Researcher: The starting design is a nanobody against the ATP-dependent zinc metalloprotease YME1L1-like from Laurasiatheria, possibly just one domain of it.

The target is: MQVTVPRPDVKGGTEILKWYLNKIKFDQSVDPEIIARGTVGFSGAELENLVNQAVLKAAVDEKEMVTMKELEFSKDKILIGHECRSMEIDNKNKTITAYHESGHTI

The nanobody starts as: QVQLVESGGGVVQPGRSLRLSCAASGSTSGILPMGWYRQAPGKQRELVASIGLRLPGTNYADSVKGRFTISRDNSKNTMYLQMNSLKPEDTAVYYCYAEVAVSVRPLLLETYDYWGQGTQVTVSS

Co-folded model of the target and the binder:
């Protein structure tokens, strides 16, 4: 019965990733379609988390921009987490979040 | 602040072409994607075409694919919409749109939406 809840295809995932990437600094190596091809089946929320985790990785490594390396690292981390959830549920209460400062210049 | 000024609208016969322009001025260094939306009478505003700067690529509404071409001249901060093979259903007010980013923290951008005033395109015999 789950076939009625659509998840984005590669084209849709690419557009979702572009939307979140437009909220961060990234370099010319970044190609959201490549990431989308590796994340078929991710929800929009999972794609948002992918970008947020990449920002956190860049921050920990003291980088000024997200590169494809951080995005691939984040993708692999989330995929590994999916595999481990069937064996361990215990991290459901912790969230790693990159905060976006909101506001409009007036 | 960013100002968007559309031009190029008008009244044309079916099958003809128009080229819309959107010139951006002001604090334009942070402009990211730009695009065109349109609103026909009694309908919701819909995306027609968009073009990315940092993330290259274009996107088109299905109803205009193959007929419309979006392009951007970054040296002039101007976006164009070439509209070929115009049909009566293309009649609408066309709005220029830009998303502008400002760096306020490490790694992160704040984004703001800007809209032009709109330019009328009318396709009729």
């Amino acid at each position: 019965m789950q076939v009625t809840v659509p998840r984005p295809d590669v084209k849709g995932g690419t557009e979702i990733l572009k939307w979140y990437l437009n909220k961060i600094k990234f370099d010319q190596s970044v190609d959201p379609e490549i990431i989308a091809r590796g994340t078929v089946g991710f929800s929009g929320a999972e794609l948002e988390n992918l970008v947020n985790q990449a920002v956190l990785k860049a921050a920990v490594d003291e980088k000024e921009m997200v590169t494809m390396k951080e995005l691939e690292f984040s993708k692999d981390k989330i995929l590994i987490g999916h595999e481990c959830r069937s064996m361990e549920i215990d991290n459901k209460n912790k969230t790693i979040t990159a905060y976006h400062e909101s506001g409009h210049t007036i | 602040q960013v100002q968007l000024v559309e031009s190029g609208g008008g009244v044309v016969q079916p099958g003809r072409s128009l080229r819309l322009s959107c010139a951006a001025s002001g604090s334009t260094s942070g402009i990211l994607p730009m695009g065109w939306y349109r609103q026909a009478p009694g309908k919701q505003r819909e995306l027609v075409a968009s073009i990315g700067l940092r993330l290259p690529g274009t996107n088109y509404a299905d109803s205009v694919k193959g007929r419309f071409t979006i392009s951007r001249d970054n040296s002039k901060n101007t976006m164009y919409l070439q509209m070929n093979s115009l049909k009566p259903e293309d009649t609408a007010v066309y709005y220029c749109y830009a998303e502008v980013a400002v760096s306020v923290r490490p790694l992160l951008l704040e984004t703001y939406d800007y809209w032009g005033q709109g330019t009328q395109v009318t396709v009729s015999s």

How does it sit?

Modeller: Every structure and every change in binding here is predicted, not measured. Numbering runs sequentially along each chain, not by an antibody scheme.

In the binder's CDR2, R54 hydrogen-bonds to the target backbone at L21, N22 and I24 and rests on F26, while L55 nestles among the target's K18, L21, F26 and P32. In CDR3, L107 and L109 pair backbone to backbone with the target's K25 and K23 respectively. L107 also lies against the target's V55, A58, A59, E64 and M65, and L109 along its K23, I24 and K25. The binder's E99 forms a salt bridge with K23, T111 hydrogen-bonds to that lysine, and S103 to K25.

Researcher: All swaps are in the binder, each made on the incumbent, the best design so far. Does R54E compromise recognition of the target?

Modeller: Yes, predicted recognition suffers, and the candidate has no reliable pose. Arginine donates hydrogen bonds to the target backbone around N22. Glutamate cannot, and its charge probably sits badly near carbonyl oxygens.

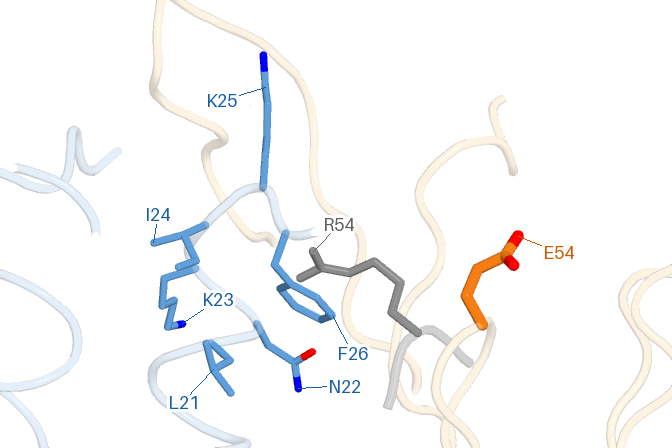
R54E overlaid on the earlier pose near target L21 to F26, with the old side chain gray, the new one orange and target residues blue. Dashes in these pictures mark polar contacts in a single prediction; some don't hold up in repeat predictions, and the text doesn't count them.

Researcher: If the incumbent acquires L109V and E110A, which way does binding move?

Modeller: Downward, most likely, with no dependable pose. Shorter valine may cover the target's K23 to K25 less well than leucine. The binder's E110 has no stable contact, but its removal could also matter.

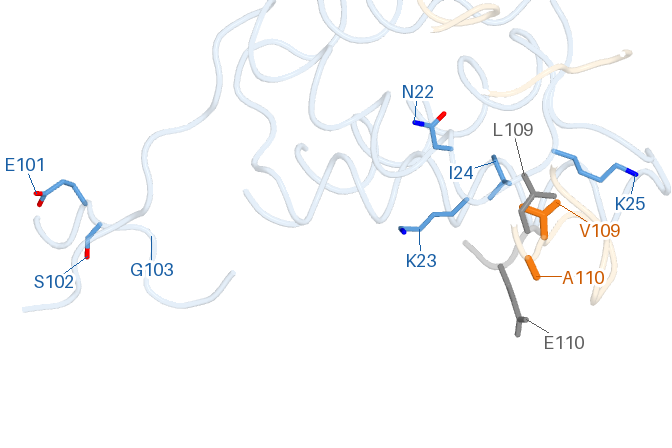
L109V and E110A with target N22 to K25 and E101 to G103.

Researcher: Is the candidate with R54G and Y112I predicted to be the better binder?

Modeller: No, it is predicted worse, and its placement is uncertain. Glycine gives up arginine's hydrogen bonds and its contact with the target's F26. The binder's Y112 makes no lasting contact, though its swap may contribute.

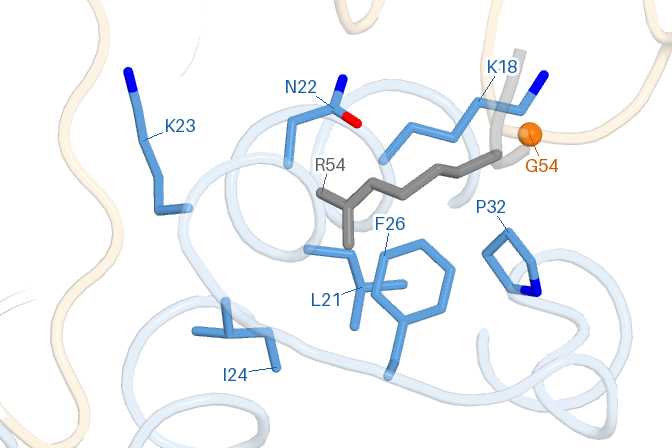
R54G overlaid on the earlier pose near target L21, N22, I24 and F26.

Researcher: Does L55Q with L107K reduce binding?

Modeller: Yes, predicted binding falls, and no convincing pose emerges. Both leucines occupy largely nonpolar patches, around the target's F26 and A58, where an amide or a charge is plausibly costly to bury.

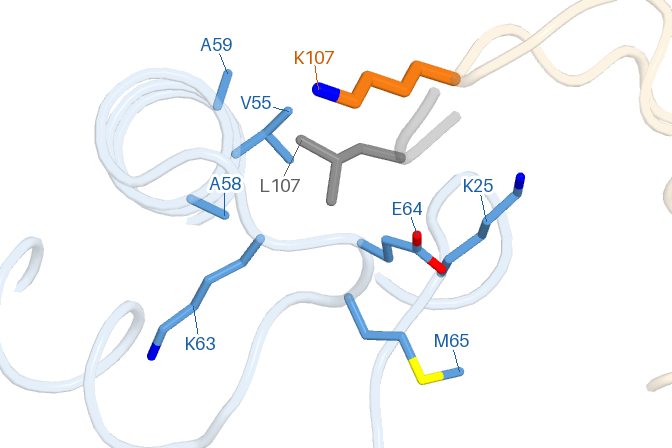
L107K overlaid on the earlier pose near target V55, A58 and A59.

Researcher: Compared with the incumbent, does L107M with D113L improve binding?

Modeller: No, predicted binding declines, without a trustworthy pose. Methionine stays hydrophobic but may fit the target's V55, A58 and A59 less snugly. The binder's D113 has no steady contact, yet either swap could be responsible.

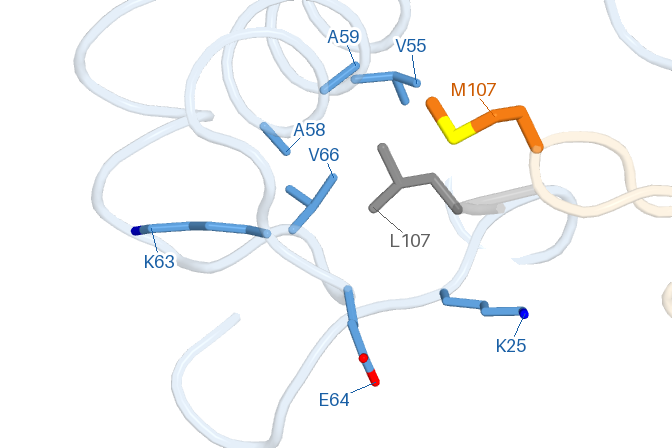
L107M overlaid on the earlier pose near target V55, A58, A59 and E64.

Researcher: Is binding lost with Y112N?

Modeller: Yes, it is predicted to decline, and the pose becomes uncertain. Contacts don't explain this, since the tyrosine has no stable hold on the target. It may support CDR3's shape, which is further reason not to blame R54G alone earlier.

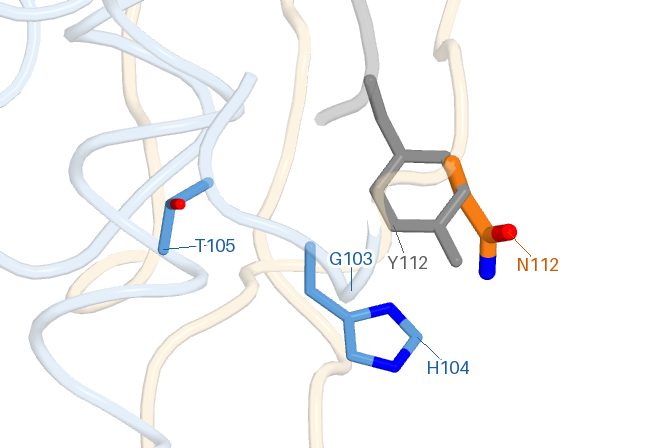
Y112N with target G103, H104 and T105.

Researcher: Do G52E and G57L together compromise recognition?

Modeller: No, predicted recognition improves greatly, and this candidate becomes the incumbent. Neither glycine has a steady contact. Now E52 rests against the target's N22, and L57 covers its E15 and W19, where the indole offers a good surface for leucine.

The binder's R54 and L55 gain contacts with the target's N22, and R105 gains a backbone hydrogen bond to K25. Meanwhile the R54 bond to L21, the E99 salt bridge and L109's backbone pairing disappear. The broader CDR2 footprint seems to outweigh those losses, though neither swap can take sole credit.

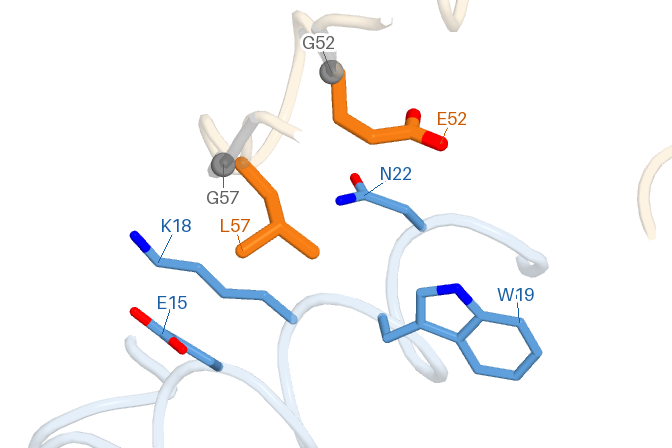
G52E and G57L near target E15, K18, W19 and N22, with the old binder overlaid on the new pose.

Researcher: If the incumbent acquires L107Y, where does binding go?

Modeller: Downward, the prediction says. In the incumbent, L107 pairs with the target backbone at both K25 and E64. Tyrosine keeps the packing and adds a hydrogen bond to the target's K63 backbone, but the E64 pairing goes, as does the binder's P106 contact with E64. The larger ring probably nudges the loop aside.

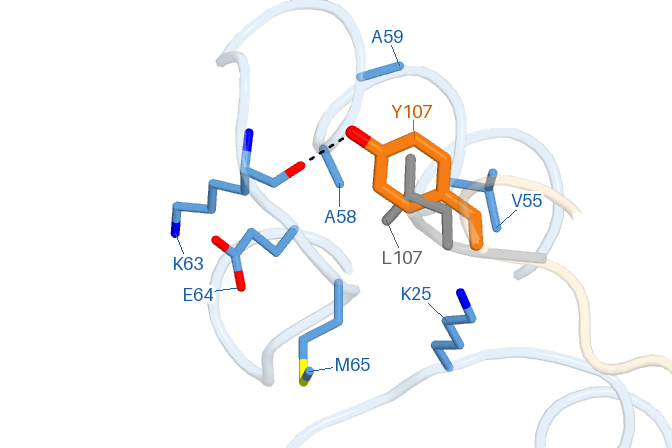
L107Y with target K25, V55, A58, A59 and K63 to M65.

Researcher: Is the candidate with P33S and L108F predicted to bind better?

Modeller: Yes, predicted better, so both swaps carry forward. L108 only grazes the target's I24, K25 and V55, whereas phenylalanine settles against V55. That nonpolar contact may help, but the CDR1 swap could act indirectly, although neither P33 nor S33 holds the target.

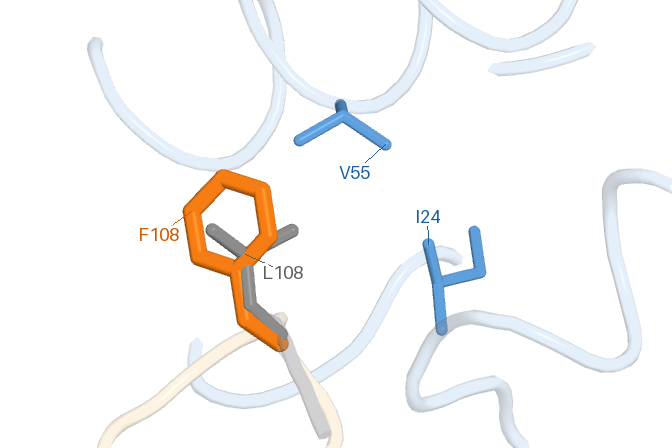
L108F with target I24 and V55.

Researcher: Does L55D with S103W reduce binding?

Modeller: Yes, predicted binding drops sharply, leaving no reliable pose. Aspartate would put a charge into the nonpolar hollow by the target's L21, F26 and P32. Tryptophan adds bulk where serine now just brushes the target's K25, and may also hurt.

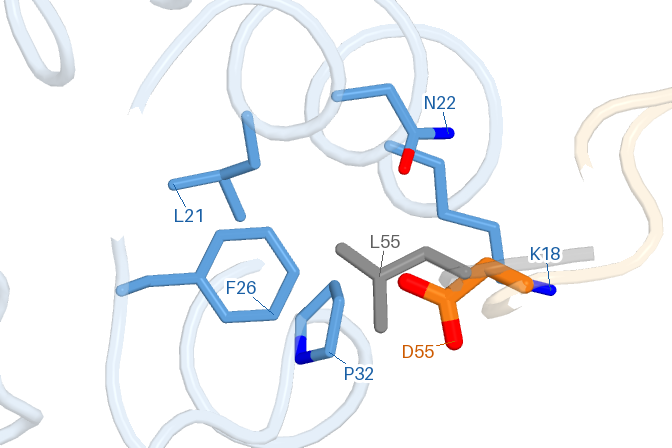
L55D overlaid on the earlier pose near target K18, L21, F26 and P32.

Researcher: Against the incumbent, does P56R with F108L improve binding?

Modeller: No, predicted binding declines steeply. The backbone hydrogen bond from P56 to the target's K18 vanishes, and leucine at 108 only skims V55. L109 regains its pairing with the target's K23, but L55 loses its bond to N22 and L57 its contact with E15. Proline may be holding CDR2 in shape.

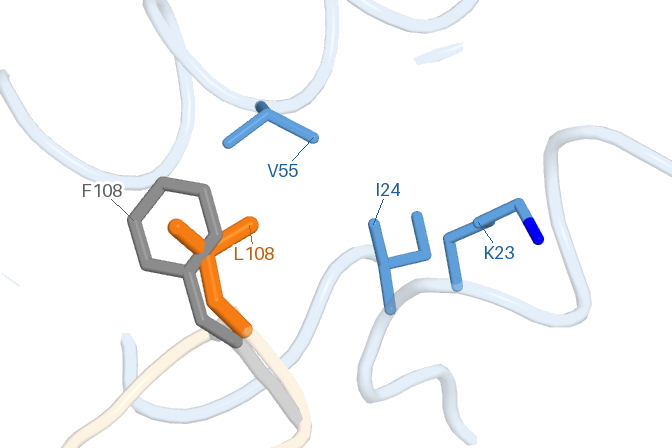
F108L with target K23, I24 and V55.

Researcher: Is binding lost with A101N?

Modeller: No, a gain is predicted, making this the new incumbent. Neither side chain at this CDR3 position has a steady target contact, so the contacts leave the gain unexplained.

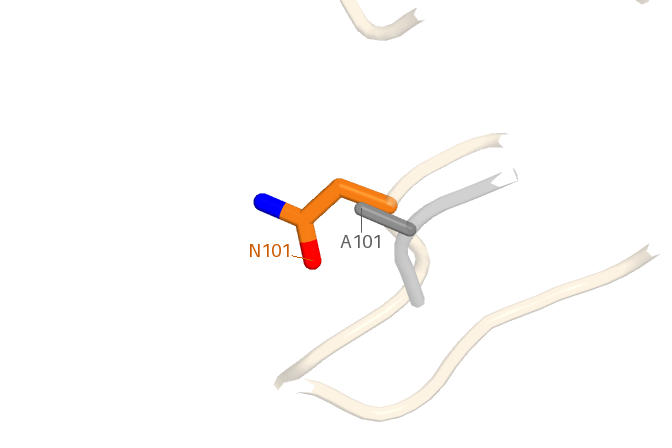
A101N, with no target residue close enough to draw.

Researcher: Do L55F and L107I compromise recognition?

Modeller: Yes, modelled recognition weakens. Phenylalanine keeps leucine's contacts and also reaches the target's V30, but the binder's P56 loses its bond to K18. Isoleucine retains the backbone pairing yet stops packing against the target's E64 and M65. Shape seems to matter beyond hydrophobicity, at one site or both.

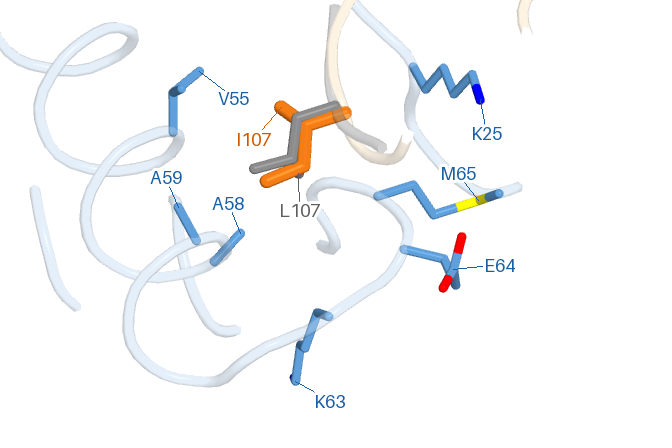
L107I with target K25, V55, A58, A59, E64 and M65.

Researcher: With L55Y and P56V, which way does binding move?

Modeller: Far downward, by the prediction. Tyrosine still hydrogen-bonds to the target's N22 but leaves L21, and valine lacks proline's bond to K18. E52 and L57 also slip from the target's N22 and E15. CDR3 gains contacts with the target's K23 and I24, but these apparently cannot offset a loosened CDR2.

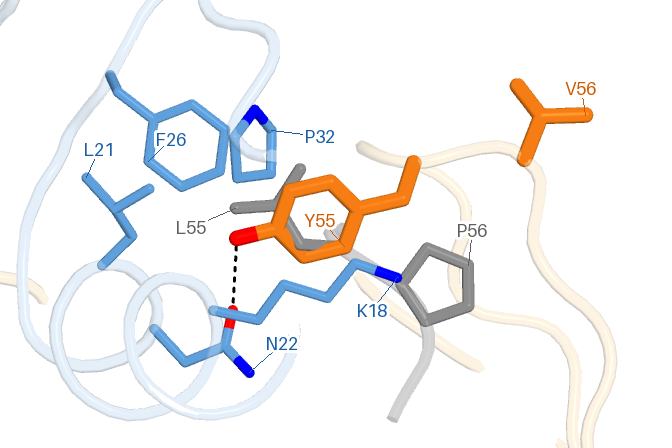
L55Y and P56V with target K18, L21, N22, F26 and P32.

Researcher: Is the candidate with L57I and S103Y predicted to be the better binder?

Modeller: No, predicted worse. The incumbent's L57 spans the target's E15, K18 and W19, while isoleucine, branching nearer the backbone, misses E15. Tyrosine at 103 merely brushes the target's K25, as serine does. The lost reach is a plausible cause, though it isn't isolated.

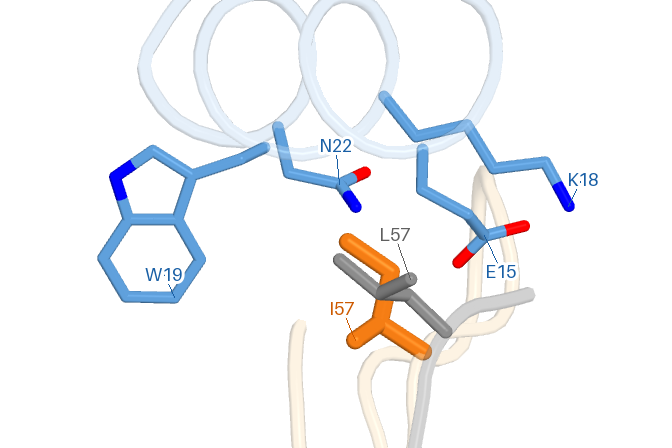
L57I with target E15, K18, W19 and N22.

Researcher: Does E52P with S103I reduce binding?

Modeller: Yes, a large reduction is predicted, with no credible pose. Proline removes the glutamate resting on the target's N22 and may distort CDR2's backbone. Isoleucine replaces a marginal contact with the target's K25, and its share is unclear.

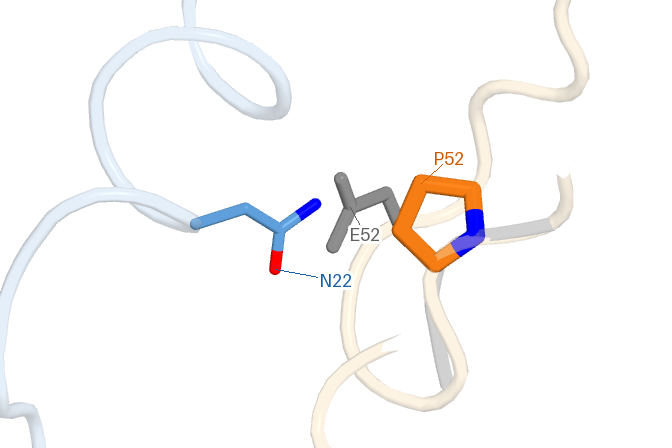
E52P overlaid on the earlier pose near target N22.

Researcher: Compared with the incumbent, does P106F improve binding?

Modeller: No, predicted binding is on a par, and the incumbent stays. Proline's contact with the target's E64 gives way to a glancing one with V55. The binder's R105 loses its bond to K25, and L107 its hold on A59 and its E64 pairing. In exchange, F108 meets the target's I24 and L109 pairs with K23, so the changes seem to cancel.

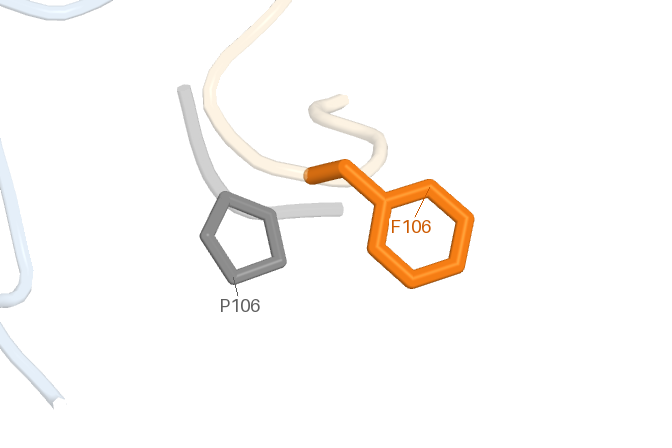
P106F with the old binder overlaid on the new pose and no target residue close enough to draw.

Researcher: Is binding lost with S103N and L107Y?

Modeller: Yes, predicted binding declines. Asparagine adds a hydrogen bond to the target's K25, and R54, F108 and L109 gain contacts too. But tyrosine again trades the target's E64 backbone for K63, and P106 leaves E64. Since L107Y also does worse alone, it is the likelier cause.

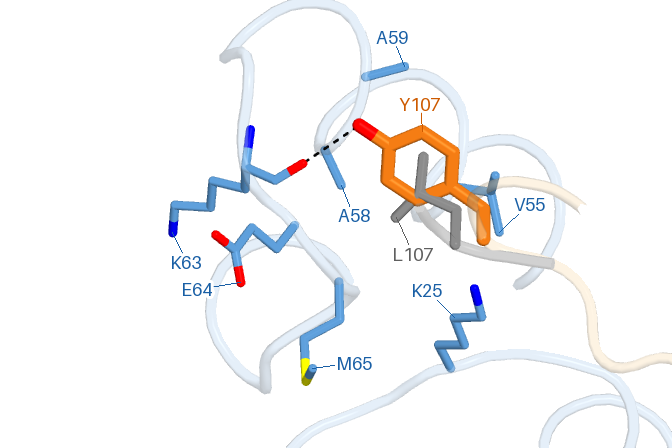
L107Y with target K25, V55, A58, A59 and K63 to M65.

Researcher: Which design is best overall?

Modeller: The one carrying P33S, G52E, G57L, A101N and L108F. Its modelled interface is confident, and it is predicted to bind far better than the start.

Its sequence is: QVQLVESGGGVVQPGRSLRLSCAASGSTSGILSMGWYRQAPGKQRELVASIELRLPLTNYADSVKGRFTISRDNSKNTMYLQMNSLKPEDTAVYYCYAEVNVSVRPLFLETYDYWGQGTQVTVSS

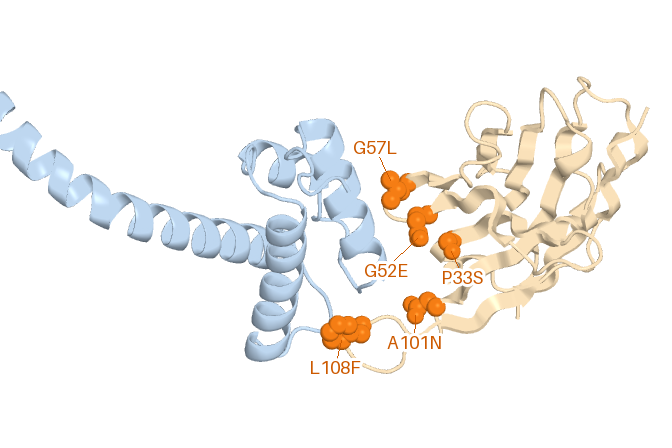
The final complex, with the target pale blue, the binder pale orange and the changed side chains as orange spheres.

Researcher: What does this target want from a binder?

Modeller: The predictions favor a grip on both sides of the target's loop from I24 to F26. In CDR2, that means arginine at 54 donating hydrogen bonds to the target backbone, leucine at 55 in the hollow by L21, F26 and P32, and proline at 56 beside K18. Glutamate at 52 and leucine at 57, favored as a pair, extend coverage over N22, E15 and W19.

In CDR3, they favor leucine at 107 against the target's V55, A58 and A59, with its backbone paired to K25 and E64. Beside it come phenylalanine at 108 on V55 and leucine at 109 along K23 to K25. The binder's Y112 and N101 are worth keeping despite having no steady contacts, while 106 tolerates phenylalanine.

They argue against charged or polar residues at 55 and 107, and even other hydrophobic shapes there, though most of that evidence comes from paired swaps. Above all, avoid chasing an extra contact that loosens CDR2 or displaces L107.